Client: How does a binder grip a site that mixes greasy leucines and prolines with charged side chains and exposed loop backbone? The target is riboflavin biosynthesis protein RibD, or possibly one domain of it.

Target: MTRTVYYTATSLDGFIATPDNSLDWLLSRKTDADGPMGYDGFIAGVGALAMGATTYLWVCEHEPGWTPERPAWVFTHRDLPLLPGADLRLTAGDPAQVHADMVAAAAGRDVWIVGGGDLAGQFADRGLLDEVVVSIAPVTLGAGAPLLPRRVELAVQEVARNGELVSVRYTVERTPSPG

Starting binder: DEEDEELEKEIQEFARFFARLKNSPATSEERVYLVVYLHRITEKIKDNPRLKQEFIDLLLQVFNSFSEKSEDEDNSLYKFYYRLVKFVKRWFKR

Predicted complex (target, then binder):
Amino acid sequence: MTRTVYYTATSLDGFIATPDNSLDWLLSRKTDADGPMGYDGFIAGVGALAMGATTYLWVCEHEPGWTPERPAWVFTHRDLPLLPGADLRLTAGDPAQVHADMVAAAAGRDVWIVGGGDLAGQFADRGLLDEVVVSIAPVTLGAGAPLLPRRVELAVQEVARNGELVSVRYTVERTPSPG
Amino acid sequence: DEEDEELEKEIQEFARFFARLKNSPATSEERVYLVVYLHRITEKIKDNPRLKQEFIDLLLQVFNSFSEKSEDEDNSLYKFYYRLVKFVKRWFKR
């Protein structure tokens, strides 16, 4: 069934980006896209994307030829330019209200929270984050954008090496919200 | 025709915006605006060889005016422009 998954990479010490939003520490690592928890297997099961403004801007700046191939939401109060020819939607709405639209758009496949950590945390706060899949690079950064700045209980489902990374799939332990 | 004239105006407007960033700090949002504008133009002119040639010539002219060595400050702006030019060169060959 449709799951909402935070699929990302992290330094060993829990940062997804340096303070200046660099990902060079990660992009230099050898990985196998067809390997355990690798990108190709993951993206084949994804039907919709969600990301914050920083993530969206970073991708556009560093991958000018990229456009999403799936419906994608950019969560922001800012009026950002959107790439043409793709199903990109700006929203300042509550993640709980938008989530139903994302699940419908995913058409039976998963919703991918691309990042950042705070957006993933907002879904977790509302009981809407089902899985966290992280690939851990063999480096510490000492500072930067935190992986998931929330206290969230997780259960290990799968652990594997993928090239230079150690990948772990967790399910999120949710406390039912009383409303 | 009139559609071509409108596209030529868009190309010139893009080039002026691109050139203006040389003289002022470019925010992340301004850089992404440039990327978005680039996508709009390339999609509209992809089947028009004359406009494709005009576009790439103009972009290279502007980029070459930026082409300076700088080792002491953050060269993120130059790296960004280099990625844009690399994208346009790849697109042009399609």

Consultant: It must cover the nonpolar patches without stranding polar groups. Every structure and binding effect here is computed, not measured.

Client: The first candidate changes binder serine 28 to asparagine, glutamate 29 to aspartate, arginine 31 to glutamine and arginine 40 to lysine. Ser28 and Arg31 bond to target Glu61, Glu29 pairs with target Arg78, and Arg40 rests on target Pro84. True or false: predicted binding drops.

Consultant: True, sharply, and no reliable pose emerges. Shortening or neutralizing the salt-bridge partners may contribute.

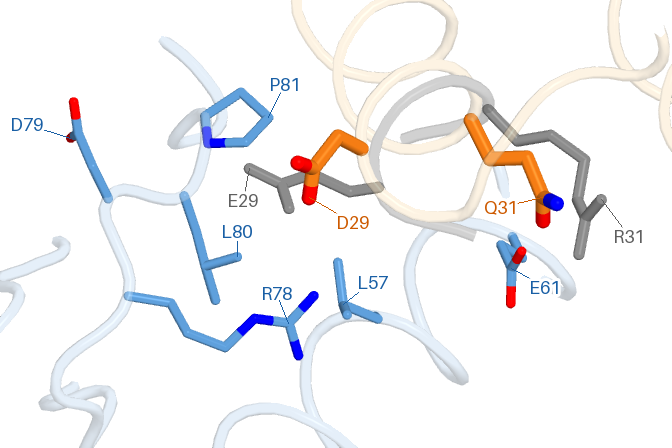
Glutamate 29 to aspartate and arginine 31 to glutamine, overlaid on the earlier pose near target Glu61 and Arg78, with old side chains gray, new ones orange and target residues blue. These views use one predicted model apiece and draw its polar contacts as dashes; the discussion ignores those that don't recur across predictions.

Client: Is serine 28 to isoleucine alone, giving up helix 2's hydrogen bond there to target Glu61, going to bind worse?

Consultant: No, better, in the prediction. Ile28 lies against target Leu57 and Glu61, and burying nonpolar surface probably outweighs an exposed hydrogen bond. This becomes the parent sequence.

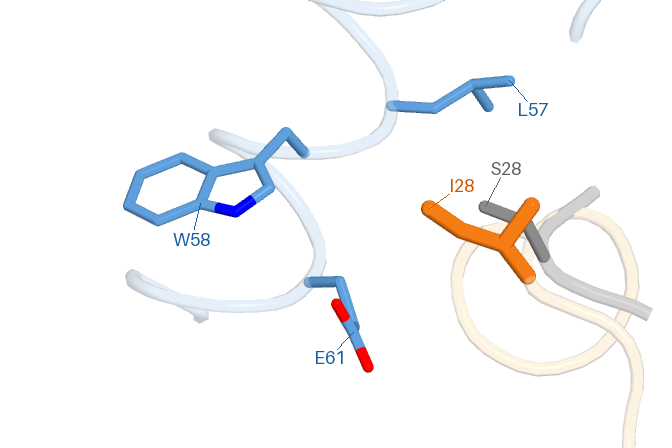
Serine 28 to isoleucine beside target Leu57, Trp58 and Glu61.

Client: Take histidine 39 to lysine, glutamine 53 to lysine and serine 76 to lysine. Only His39 has steady contacts, bonding to target Pro64's backbone and touching Gly65, Leu83 and Pro84. Does association weaken or strengthen?

Consultant: It is predicted to weaken, so the parent stays. Lys39 hydrogen-bonds to target Thr67 and the Pro64 and Trp66 backbone but leaves Gly65 and Leu83, while Lys76 grazes target Asp20. No single cause is clear.

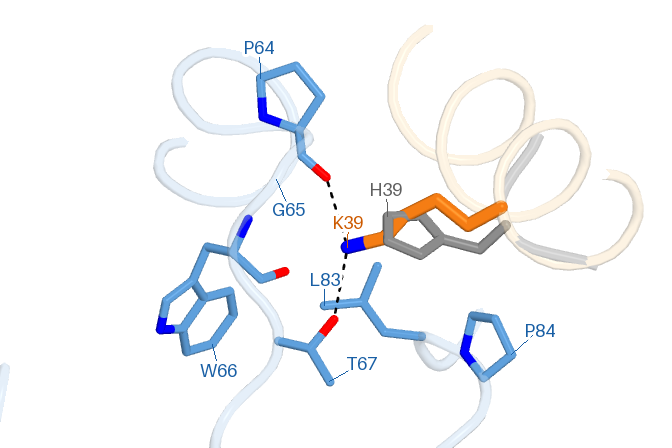
Histidine 39 to lysine among target Pro64, Trp66 and Thr67.

Client: Now isoleucine 28 to lysine, tyrosine 33 to glutamate, histidine 39 to lysine and phenylalanine 87 to glutamate. Tyr33 touches target Pro81, and Phe87 covers target Pro64 and Gly65. Is the complex less stable?

Consultant: Much less, as modelled, with no dependable pose. Charges replacing nonpolar contacts at 28 and 87 are plausible culprits.

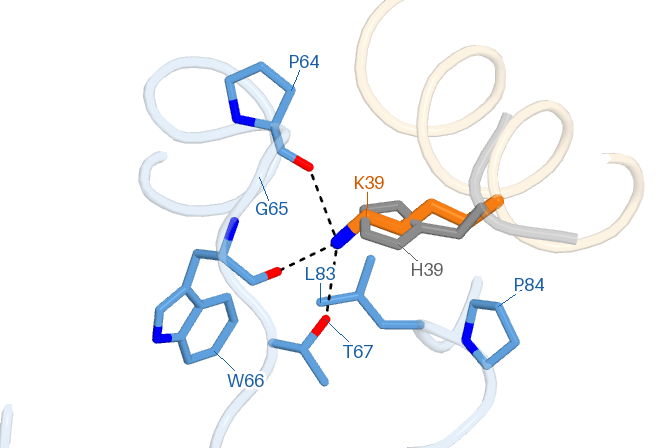
Histidine 39 to lysine near target Pro64, Thr67 and Pro84.

Client: Consider isoleucine 28 to valine, histidine 39 to lysine, serine 76 to lysine and tyrosine 81 to phenylalanine, where binder Tyr81 has no steady contact. True or false: it binds less well.

Consultant: False; predicted binding is about equal, and the parent stays. Val28 keeps target Leu57 but loses Glu61, Lys39 repeats its loop bonds, and Lys76 pairs with target Asp20. Gains and losses may cancel.

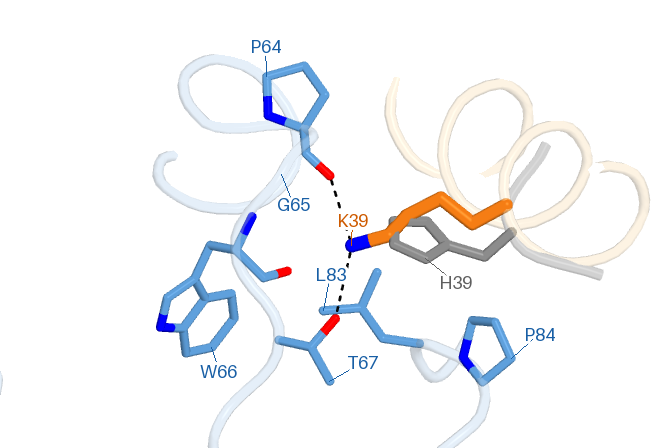
Histidine 39 to lysine beside target Pro64, Trp66 and Thr67.

Client: What about arginine 31 to methionine, tyrosine 33 to phenylalanine, arginine 83 to proline and phenylalanine 87 to methionine? Both arginines form salt bridges with target Glu61. Will it bind worse?

Consultant: Far worse, the prediction says, without a trustworthy pose. Glu61 loses these charge partners, and proline may distort helix 4.

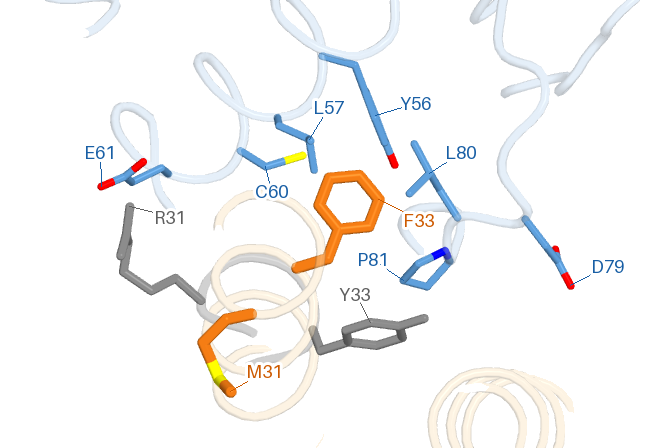
Tyrosine 33 to phenylalanine and arginine 31 to methionine near target Pro81 and Glu61.

Client: Next come histidine 39 to lysine, glutamate 43 to leucine and leucine 84 to valine. Glu43 has no steady contact, and Leu84 grazes target Pro64. Weaker or stronger?

Consultant: Stronger, as computed, and this becomes the parent. Lys39 makes its loop bonds while touching target Leu83 and Pro84, and Leu43 also meets Pro84. That added nonpolar cover may matter, since lysine's earlier combinations brought no gain.

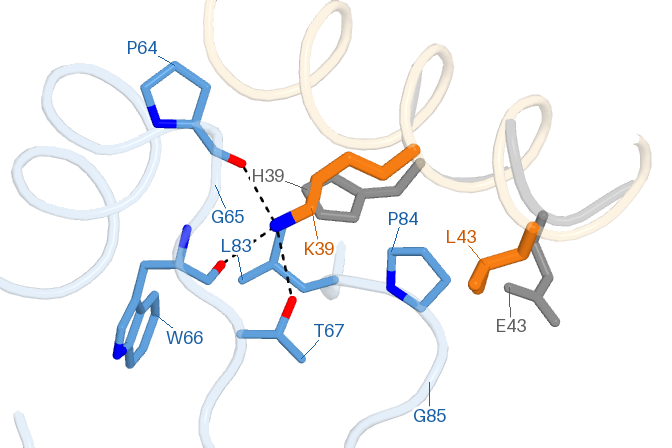
Histidine 39 to lysine and glutamate 43 to leucine around target Thr67, Leu83 and Pro84.

Client: Does phenylalanine 17 to tyrosine, away from the target in helix 1, destabilize the association?

Consultant: No, predicted stability is about the same. The added hydroxyl finds no target partner, and the parent stays.

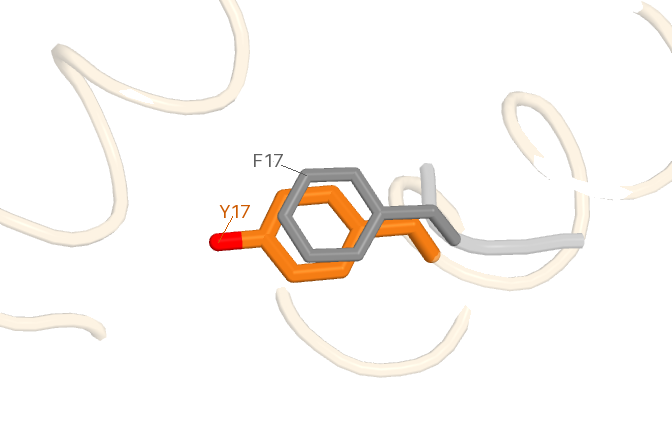
Phenylalanine 17 to tyrosine, with no target residue near enough to draw.

Client: Try lysine 22 to threonine, leucine 38 to methionine and phenylalanine 66 to tyrosine, all at positions without steady target contact. True or false: binding suffers.

Consultant: False; predicted binding improves, giving a new parent. Met38 brushes target Pro64, and Lys39 now leans on it too, though such small changes hardly explain the gain.

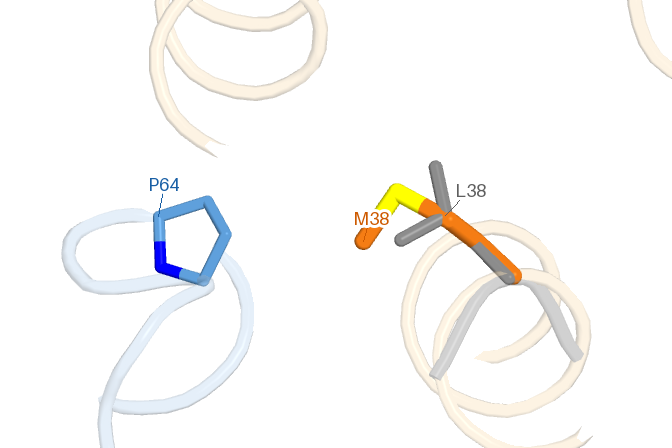
Leucine 38 to methionine near target Pro64.

Client: Is arginine 31 to histidine, altering a salt-bridge partner of target Glu61, going to bind worse?

Consultant: Yes, it is expected to, so Arg31 stays. His31 touches and hydrogen-bonds to Glu61, but a shorter, mostly neutral side chain probably cannot match the charge pairing.

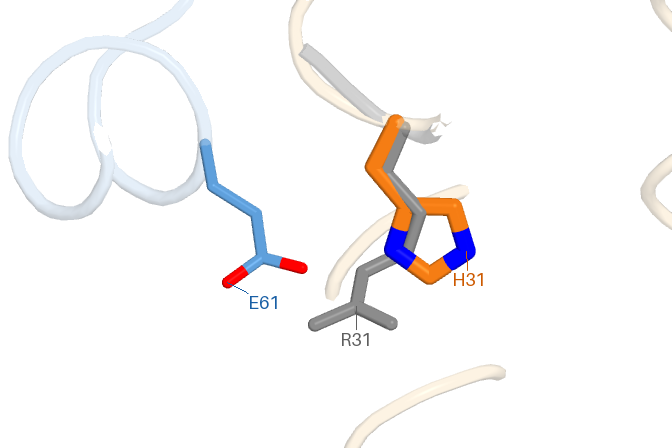
Arginine 31 to histidine beside target Glu61.

Client: Does phenylalanine 87 to histidine, over target Pro64 and Gly65, weaken or strengthen association?

Consultant: Neither, in the prediction, and Phe87 stays. His87 covers the same residues, suggesting that another flat ring can serve.

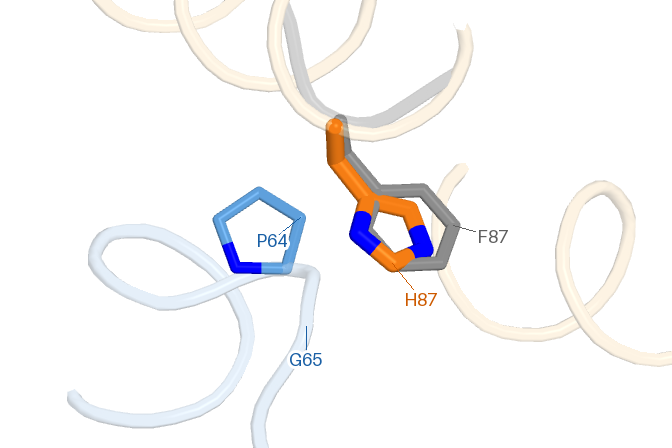
Phenylalanine 87 to histidine against target Pro64 and Gly65.

Client: Take lysine 39 to isoleucine, valine 84 to phenylalanine and phenylalanine 87 to glutamine. All three lie by target Pro64, Val84 only marginally. Is association less stable?

Consultant: Far less, as computed, with no credible pose. Isoleucine cannot make lysine's side-chain hydrogen bonds, glutamine lacks a ring, and Phe84 may crowd the interface; any could contribute.

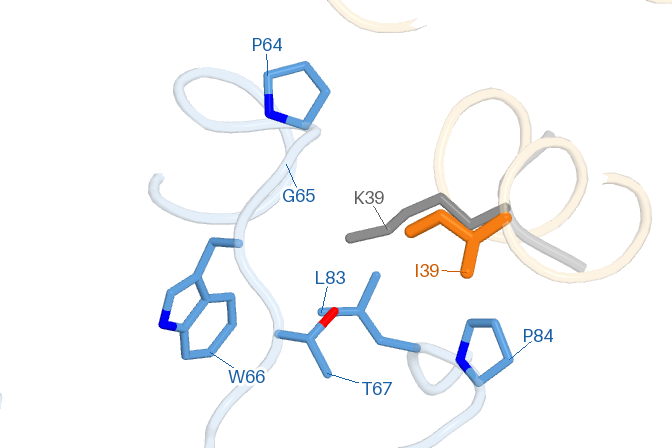
Lysine 39 to isoleucine, overlaid on the earlier pose near target Pro64, Trp66 and Thr67.

Client: Now valine 32 to phenylalanine, methionine 38 to tyrosine and phenylalanine 80 to arginine. Val32 nestles against target Leu57 and Cys60, Met38 brushes target Pro64, and Phe80 lies on target Glu61. True or false: binding declines.

Consultant: True, steeply, in the prediction, and the pose is uncertain. Phenylalanine may be too bulky at 32, though that substitution is not isolated.

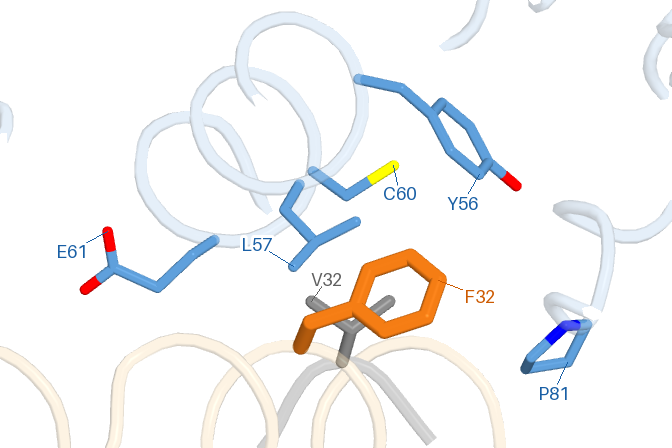
Valine 32 to phenylalanine near target Leu57, Cys60 and Glu61.

Client: Consider tyrosine 33 to glutamate, threonine 42 to methionine, aspartate 74 to glutamate and serine 76 to lysine. Only Tyr33 has a steady contact, with target Pro81. Will it bind worse?

Consultant: No, predicted binding is better, and this becomes the parent. Glu33 only skims target Pro81, and Lys76 target Asp20. The contacts don't explain the gain, but the ring at 33 appears dispensable.

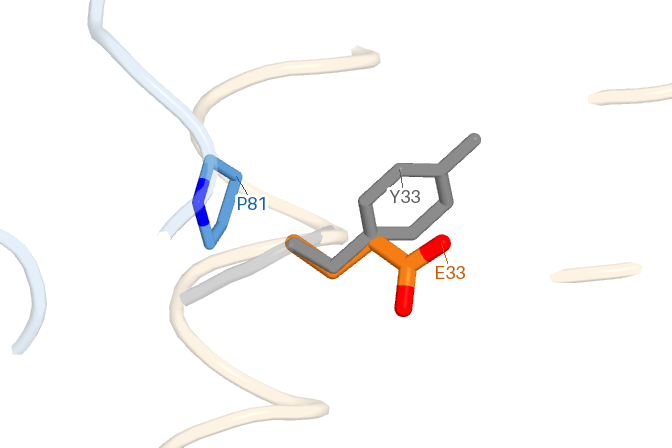
Tyrosine 33 to glutamate beside target Pro81.

Client: And arginine 31 to lysine, valine 32 to isoleucine and valine 35 to threonine? Arg31 pairs with target Glu61, Val32 touches target Leu57, Cys60 and Glu61, and Val35 grazes target Cys60, Pro64 and Leu83. Weaker or stronger?

Consultant: Much weaker, as modelled, so the parent stays. Lys31 keeps the salt bridge, but Ile32 trades target Glu61 for Pro81, and binder Arg83 loses its salt bridge to Glu61. Extra bulk at 32 or polarity at 35 may disturb the fit.

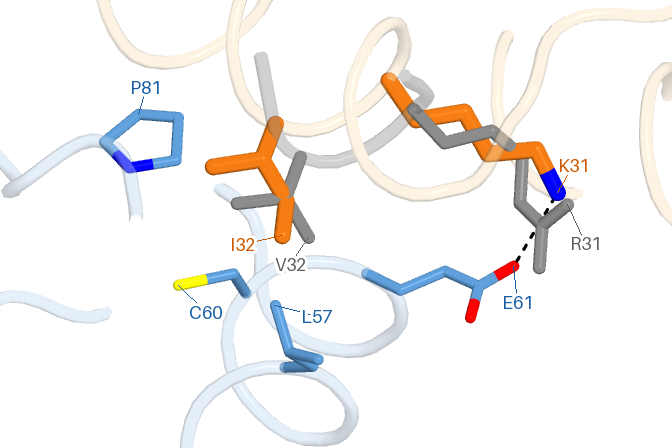
Valine 32 to isoleucine and arginine 31 to lysine near target Leu57, Cys60, Glu61 and Pro81.

Client: Which design comes out best?

Consultant: The parent that introduced Glu33, predicted to bind far better than the start, with a confident interface: DEEDEELEKEIQEFARFFARLTNSPATIEERVELVVYMKRIMLKIKDNPRLKQEFIDLLLQVFNSYSEKSEDEENKLYKFYYRVVKFVKRWFKR

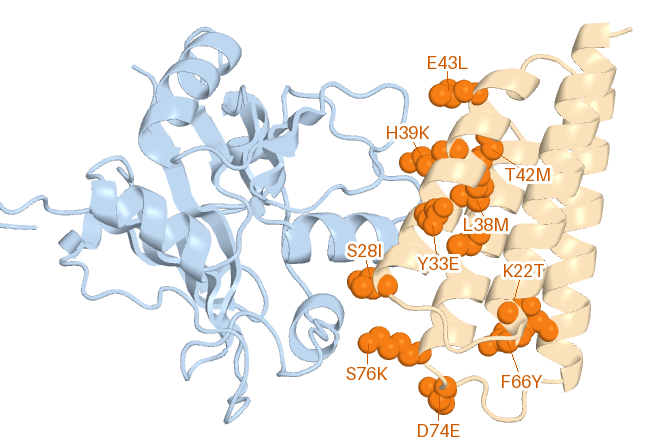
The final complex, with the target pale blue, the binder pale orange and side chains differing from the start as orange spheres.

Client: So what does this target want?

Consultant: The predictions favor nonpolar side chains along helix 2: Ile28 and a compact Val32 on target Leu57, Val36 on target Pro81 to Leu83, and Leu43 joining Arg40 on target Pro84. Binder Arg31, Arg83 and Phe80 surround target Glu61, while Glu29 pairs with target Arg78. Lys39 donates hydrogen bonds to the target's Pro64 to Thr67 loop, and a flat ring at 87 covers Pro64 and Gly65.

The predictions disfavor losing the positive charge at 31. From combined substitutions only, they also caution against bulk at 32, charge at 28 or 87, isoleucine at 39 and proline in helix 4.